The target is a phage virion morphogenesis protein from Pseudomonadota.

Target sequence: MIRVDLTTNEISAALKRVSDALSDLSPLMQDIGEYMVKSTKDNFADAESPDGKKWAPRKQSTMDAYARRKDTPGPTPLIGPTKSLSGTISYEASGDSVEWGSKMIYAAVQQFGAEAGEFGARMGVNKKGQRFFMPIPWGNIPARPFLGIGREQELEVMELVAEHLANAAR

Starting minibinder: DNFGRLNFSKENRPKIIKLLILNGFVQAKLFEKDGEKYILIIMKDAPLVMKLSPDMYEKYKKALEEVEKQ

Predicted starting complex, target first:
Amino acid sequence: MIRVDLTTNEISAALKRVSDALSDLSPLMQDIGEYMVKSTKDNFADAESPDGKKWAPRKQSTMDAYARRKDTPGPTPLIGPTKSLSGTISYEASGDSVEWGSKMIYAAVQQFGAEAGEFGARMGVNKKGQRFFMPIPWGNIPARPFLGIGREQELEVMELVAEHLANAAR
Amino acid sequence: DNFGRLNFSKENRPKIIKLLILNGFVQAKLFEKDGEKYILIIMKDAPLVMKLSPDMYEKYKKALEEVEKQ
Repeated sequence: MIRVDLTTNEISAALKRVSDALSDLSPLMQDIGEYMVKSTKDNFADAESPDGKKWAPRKQSTMDAYARRKDTPGPTPLIGPTKSLSGTISYEASGDSVEWGSKMIYAAVQQFGAEAGEFGARMGVNKKGQRFFMPIPWGNIPARPFLGIGREQELEVMELVAEHLANAAR
Repeated sequence: DNFGRLNFSKENRPKIIKLLILNGFVQAKLFEKDGEKYILIIMKDAPLVMKLSPDMYEKYKKALEEVEKQ
């Protein structure tokens, strides 16, 4: 518990510093955004969710498809040959908020997973001309969360906030 | 949805200060002087003082009471 007696002059000086610091939180929002983008990309590299739980490995059918196309799979399940999902993680900061993530349309499917047929089905035709039911997706897609604020990210963000406030107090 | 977000609007700041206190980053105390309402925030290097509207004072008071219950 802190006991503080402040004069009117001390209060006025402190309010001026706070008003200046709080009039533009954009530098803090940018710092948080840059950290969260880096942390999110680390999740792709480490194949783990924000809370540290490992993702499901690639299915054998996925690895077989890479081999047939002579594509080199990335080092982890969501890093593909073009790095389209991991490479499009970005942030947008405003004066008092920040968002980070991906605009890729399939990002939500990877983040939350999907059940086979969740998005309907399509009639396919095999090489023998036979029609078959093809669910969308064809099989279950396990969730591989890459977005969120785990404990490590929460502590770092709090540290950035406290540092910003401390700088304003000087 | 498929984006993370953080919002530091004035409305959310009492929750943020509560989290900072619970995790040991700051200490905070409400006070009144000459009919005006304030919050004092103490970090390692220096105090920070914010003047509060009566509405915001009550929101910070609730947040600090929640800290004391933990």

All structures here are predicted, and every binding verdict is computed from them rather than measured.

## Variant 1: position 6

Problem: Binder Leu6 pairs backbones with target Val98 and packs against Trp100, Ile149 and Val157. What does L6R do?

Solution: Predicted binding is greatly reduced, and the starting design remains the baseline. No reliable pose emerges, probably because this hydrophobic pocket cannot accommodate a charge.

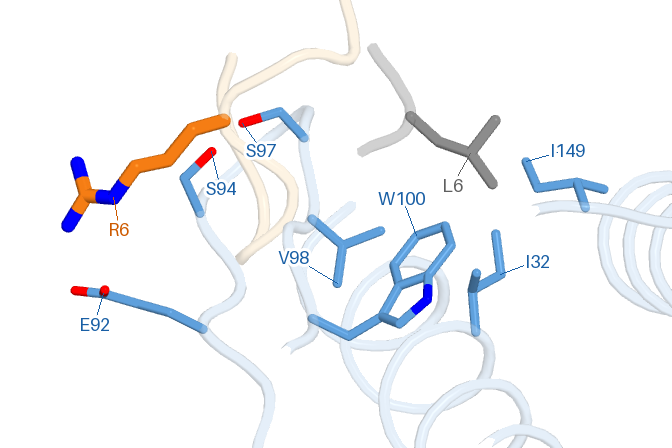
L6R (old side chain gray, new orange), overlaid on the earlier pose, near target Val98, Trp100 and Ile149 (blue). In every panel, a dashed line is a polar contact in that particular model; some don't hold up in repeat predictions, and the text doesn't count them.

## Variant 2: positions 8 and 43

Problem: Binder Phe8 contacts target Met29, Ile32 and Val161 and pairs backbones with Asp96, while binder Met43 rests on target Leu165 and Ala166. How do F8D and M43I fare together?

Solution: This variant is a much poorer predicted binder and is dropped. Its placement is uncertain. A carboxylate among nonpolar groups is a plausible cause, though M43I may contribute.

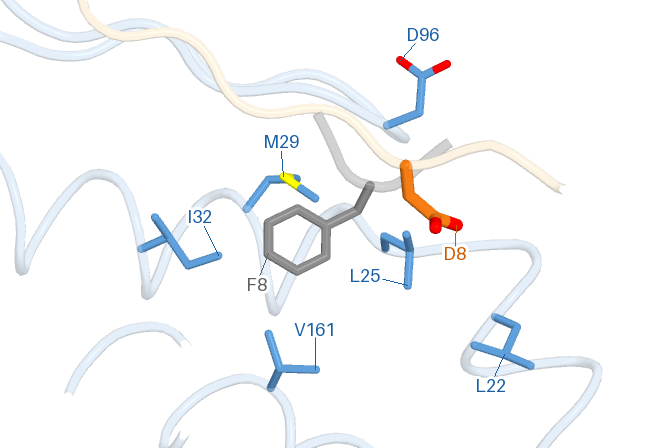
F8D beside target Met29, Ile32, Asp96 and Val161.

## Variant 3: positions 13 and 40

Problem: Binder Arg13 grazes target Leu22 and Leu25, and binder Leu40 sits against target Val4. What follows from R13E with L40R?

Solution: The pair is computed to be unfavorable, so the baseline stands. No convincing complex forms. Either charge reversal or the lost hydrophobic contact could be responsible.

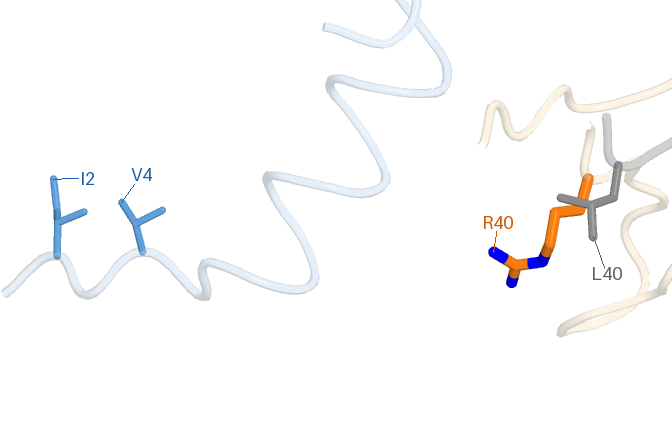
L40R near target Ile2 and Val4.

## Variant 4: positions 8 and 25

Problem: Binder Phe8 meets target Met29, Ile32 and Val161, and binder Phe25 covers target Met158, Glu159 and Ala162. What happens with F8M and F25S?

Solution: Together they are predicted to weaken binding sharply and are discarded. The pose is unreliable, perhaps because removing both rings sacrifices too much nonpolar surface.

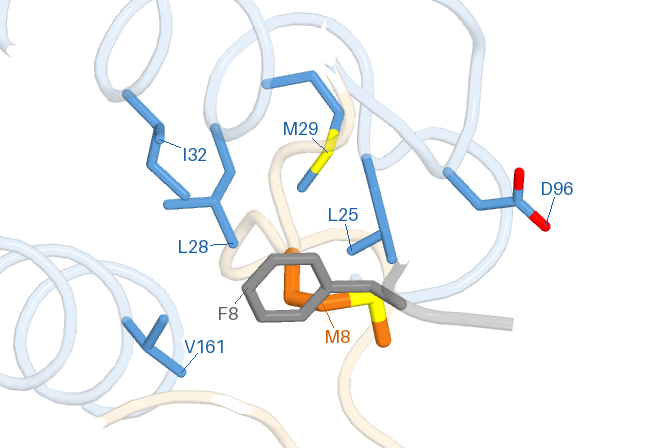
F8M, overlaid on the earlier pose, near target Met29, Ile32 and Val161.

## Variant 5: positions 4 and 6

Problem: Binder Gly4 and Leu6 pair backbones with target Trp100 and Val98, and the leucine reaches Trp100, Ile149 and Val157. What is the effect of G4L with L6G?

Solution: The variant is far inferior by the score and is set aside. It has no dependable pose. Glycine at 6 probably empties the pocket and loosens the strand, but neither swap is isolated.

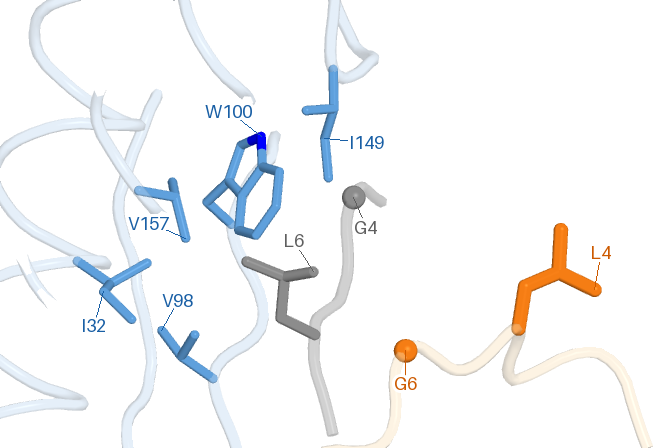
G4L and L6G, overlaid on the earlier pose, near target Val98, Trp100 and Ile149.

## Variant 6: position 2

Problem: Binder Asn2, on the first strand, touches only target Ala108. How does N2I compare?

Solution: Predicted binding is improved, and this becomes the baseline. Ile2 nestles among target Ala107, Ala108, Gln111, Phe112 and Leu147 and adds a backbone hydrogen bond to Ser102. A branched, strand-favoring side chain likely suits this largely nonpolar patch better than an amide.

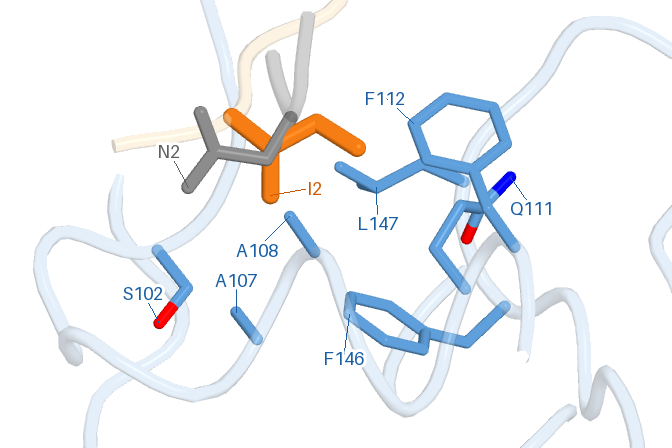
N2I among target Ser102, Ala108, Phe112 and Leu147.

## Variant 7: position 8

Problem: Binder Phe8, in a loop, lies against target Met29, Ile32 and Val161. What does F8M do alone?

Solution: It gives a poorer predicted binder, so Phe8 stays. Met8 keeps the backbone bond to target Asp96 but trades Ile32 for Leu28, while binder Leu6 loses target Trp100 and Ile149. The rigid ring seems to fill this site better and steady its neighbor.

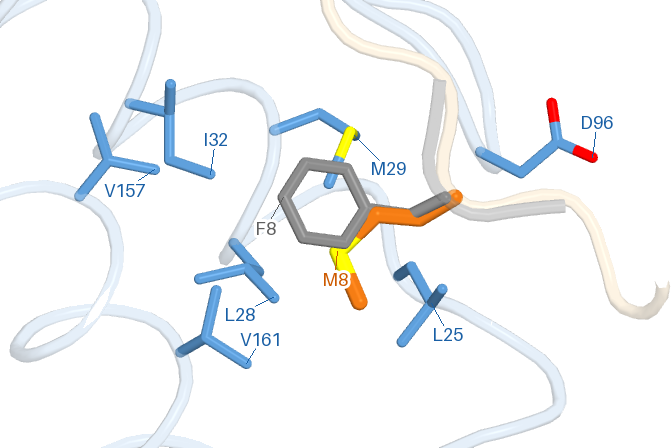
F8M with target Leu28, Met29, Ile32 and Val161.

## Variant 8: position 17

Problem: Binder Ile17, in the first helix, only brushes target Leu165. What comes of I17E?

Solution: The swap is computed to be strongly unfavorable and is not kept. No trustworthy pose is found. So light a contact does not explain this; the charge may disrupt the binder's own packing.

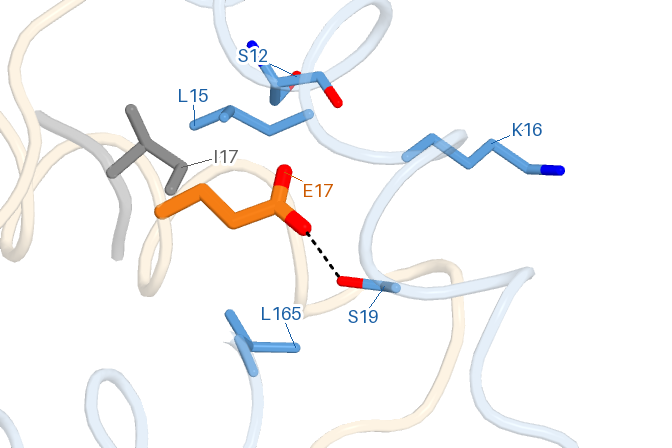
I17E near target Leu15, Ser19 and Leu165.

## Variant 9: position 13

Problem: In the baseline, binder Arg13 hydrogen-bonds to the backbone of target Leu22. What does R13Q change?

Solution: It is predicted to strengthen binding and joins the baseline. Gln13 keeps the bond and also packs against Leu22, while binder Phe31 and Lys33 gain contact with target Leu15. A shorter, neutral hydrogen-bond donor may sit more comfortably beside leucine.

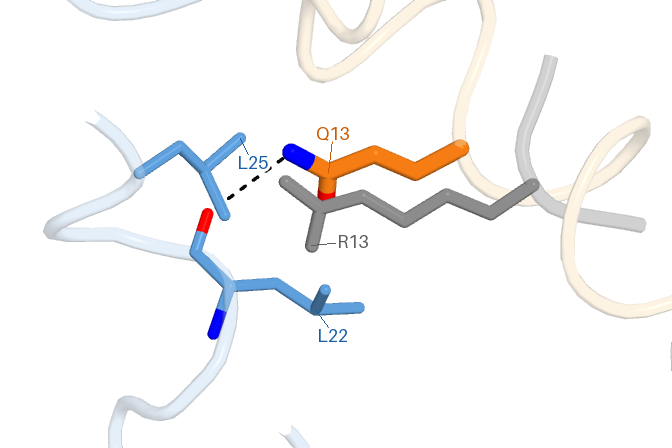
R13Q beside target Leu22 and Leu25.

## Variant 10: positions 4 and 42

Problem: Binder Gly4 offers only a backbone bond to target Trp100, and binder Ile42 contacts target Leu6. How do G4M and I42H perform?

Solution: The result is a better predicted binder, and both swaps enter the baseline. Met4 keeps the bond and packs against target Trp100, Leu147 and Gly148, whereas His42 makes no lasting target contact. Filling the space beside glycine is the likelier explanation, although neither swap is tested alone.

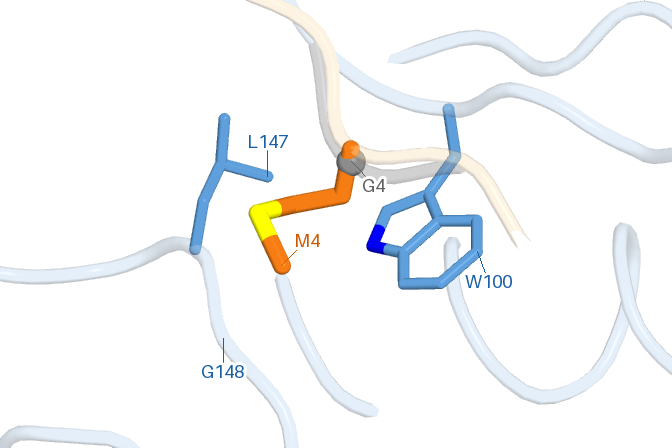
G4M against target Trp100, Leu147 and Gly148.

## Variant 11: position 29

Problem: Binder Lys29, on the second strand, forms a salt bridge with target Asp5. What is the effect of K29H?

Solution: Predicted binding is essentially unchanged, and Lys29 is retained. His29 hydrogen-bonds to the backbone of target Val4 and leans on Val4 and Leu6, apparently offsetting the lost bridge.

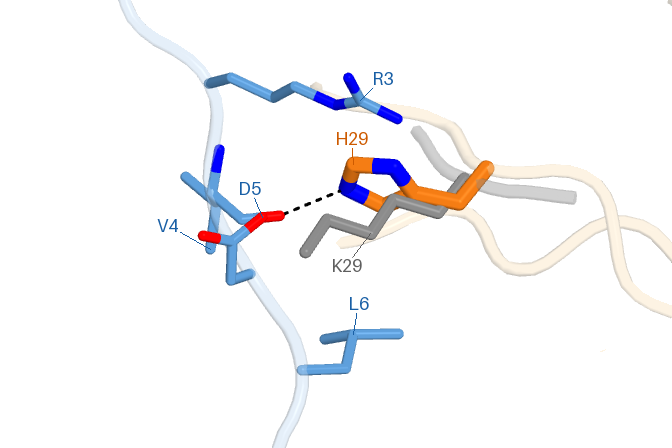
K29H near target Val4, Asp5 and Leu6.

## Variant 12: positions 13 and 49

Problem: Binder Gln13 hydrogen-bonds to target Leu22, while binder Val49 touches target Ala14 and pairs backbones with Ser19. What do Q13L and V49T yield?

Solution: Predicted binding falls steeply, and neither is adopted. Leu13 still touches Leu22 but loses the hydrogen bond. Thr49 keeps valine's contacts, adding target Val18 and a bond to the Ala14 backbone. The lost bond or the added polarity might matter, but the contacts hardly explain so large a drop.

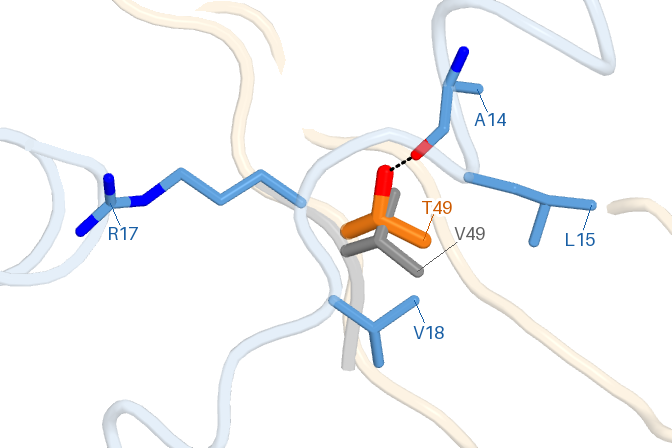
V49T near target Ala14 and Val18.

## Variant 13: positions 19 and 47

Problem: Binder Leu19 skims target Met158, and binder Pro47 skims target Ala169. How does L19N with P47T compare?

Solution: The variant is about level by the score, leaving the baseline in place. Both new residues remain marginal to the interface, which probably explains the tolerance.

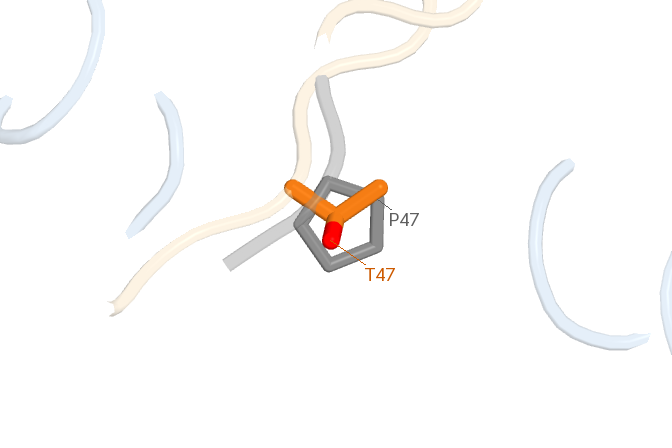
P47T, with no target residue close enough to draw.

## Variant 14: position 20

Problem: Binder Leu20, in the first helix, packs against target Met158 and Val161. What happens with L20Y?

Solution: A large loss of binding is predicted, so Leu20 stays. The complex cannot be modelled with confidence. Tyrosine's bulky ring and hydroxyl probably do not fit between the two helices.

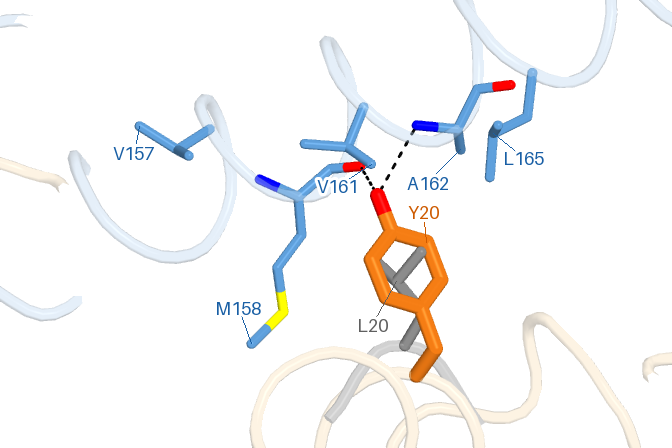
L20Y facing target Met158, Val161 and Leu165.

## Variant 15: position 25

Problem: Binder Phe25 lies in a loop across target Leu155, Met158, Glu159 and Ala162. What does F25M do?

Solution: The swap is computed to be roughly neutral, and the baseline keeps Phe25. Met25 reaches only Met158 and Glu159, suggesting that a sizeable nonpolar side chain suffices without a ring.

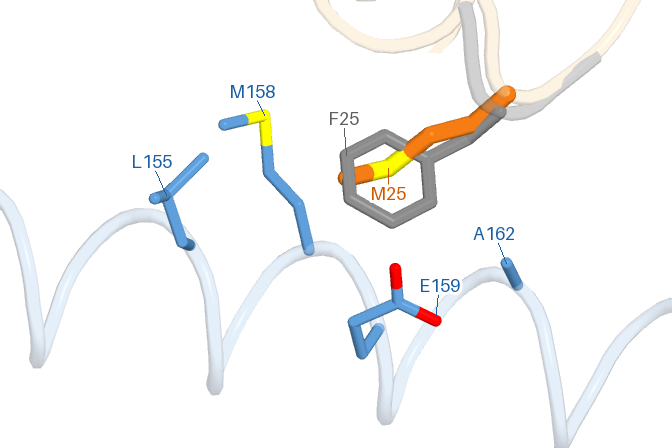
F25M over target Leu155, Met158, Glu159 and Ala162.

## Variant 16: position 48

Problem: Binder Leu48, on the fourth strand, contacts target Ser19, Ala21, Leu165, Ala168 and Ala169. How does L48E fare?

Solution: It is a far poorer predicted binder and is left out. Glu48 retains only Ala169, likely because its charge is excluded from this mostly hydrophobic cleft.

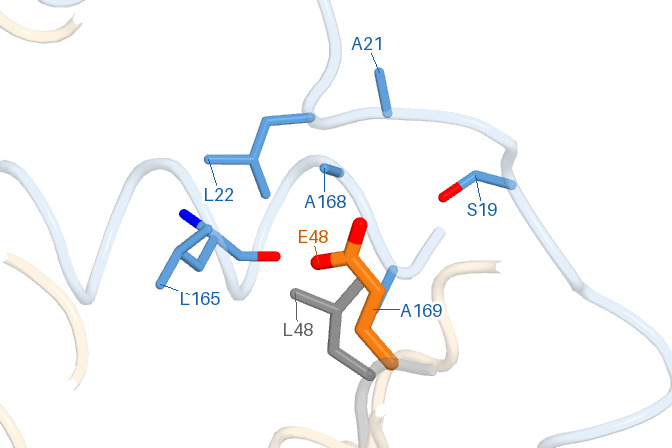
L48E near target Ser19, Ala21, Leu165 and Ala169.

## What the target wants

The best design is variant 10, which carries N2I, G4M, R13Q and I42H. It is a far better predicted binder than the starting design, with a confidently modelled interface.

Final sequence: DIFMRLNFSKENQPKIIKLLILNGFVQAKLFEKDGEKYILIHMKDAPLVMKLSPDMYEKYKKALEEVEKQ

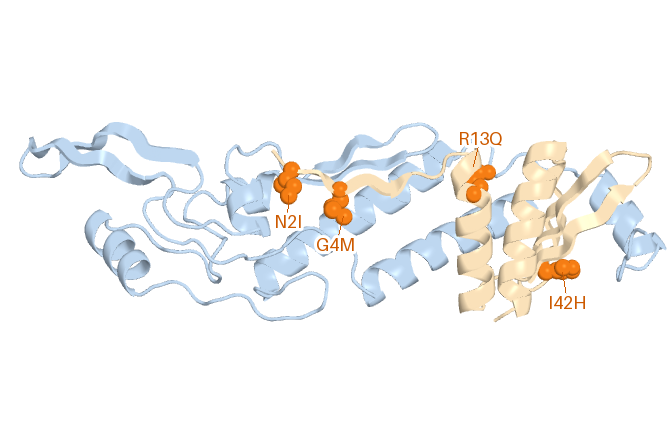
The final complex, with the target pale blue, the binder pale orange and the changed side chains as orange spheres.

The predictions favor a binder whose first strand and adjoining loop pair with the target backbone from Asp96 to Ser102 while presenting hydrophobic side chains. That means isoleucine at 2, leucine at 6, phenylalanine at 8 and probably methionine at 4.

Against the target's C-terminal helix, they favor leucine at binder positions 20 and 48, while 25 accepts phenylalanine or methionine. Position 13 does best with glutamine, a neutral donor to the backbone of target Leu22. Position 29 takes lysine or histidine, and the peripheral positions 19 and 47 tolerate small polar residues.

The changes to avoid, by these predictions, are charges at binder positions 6, 17 and 48, a bulky ring at 20 and loss of the ring at 8.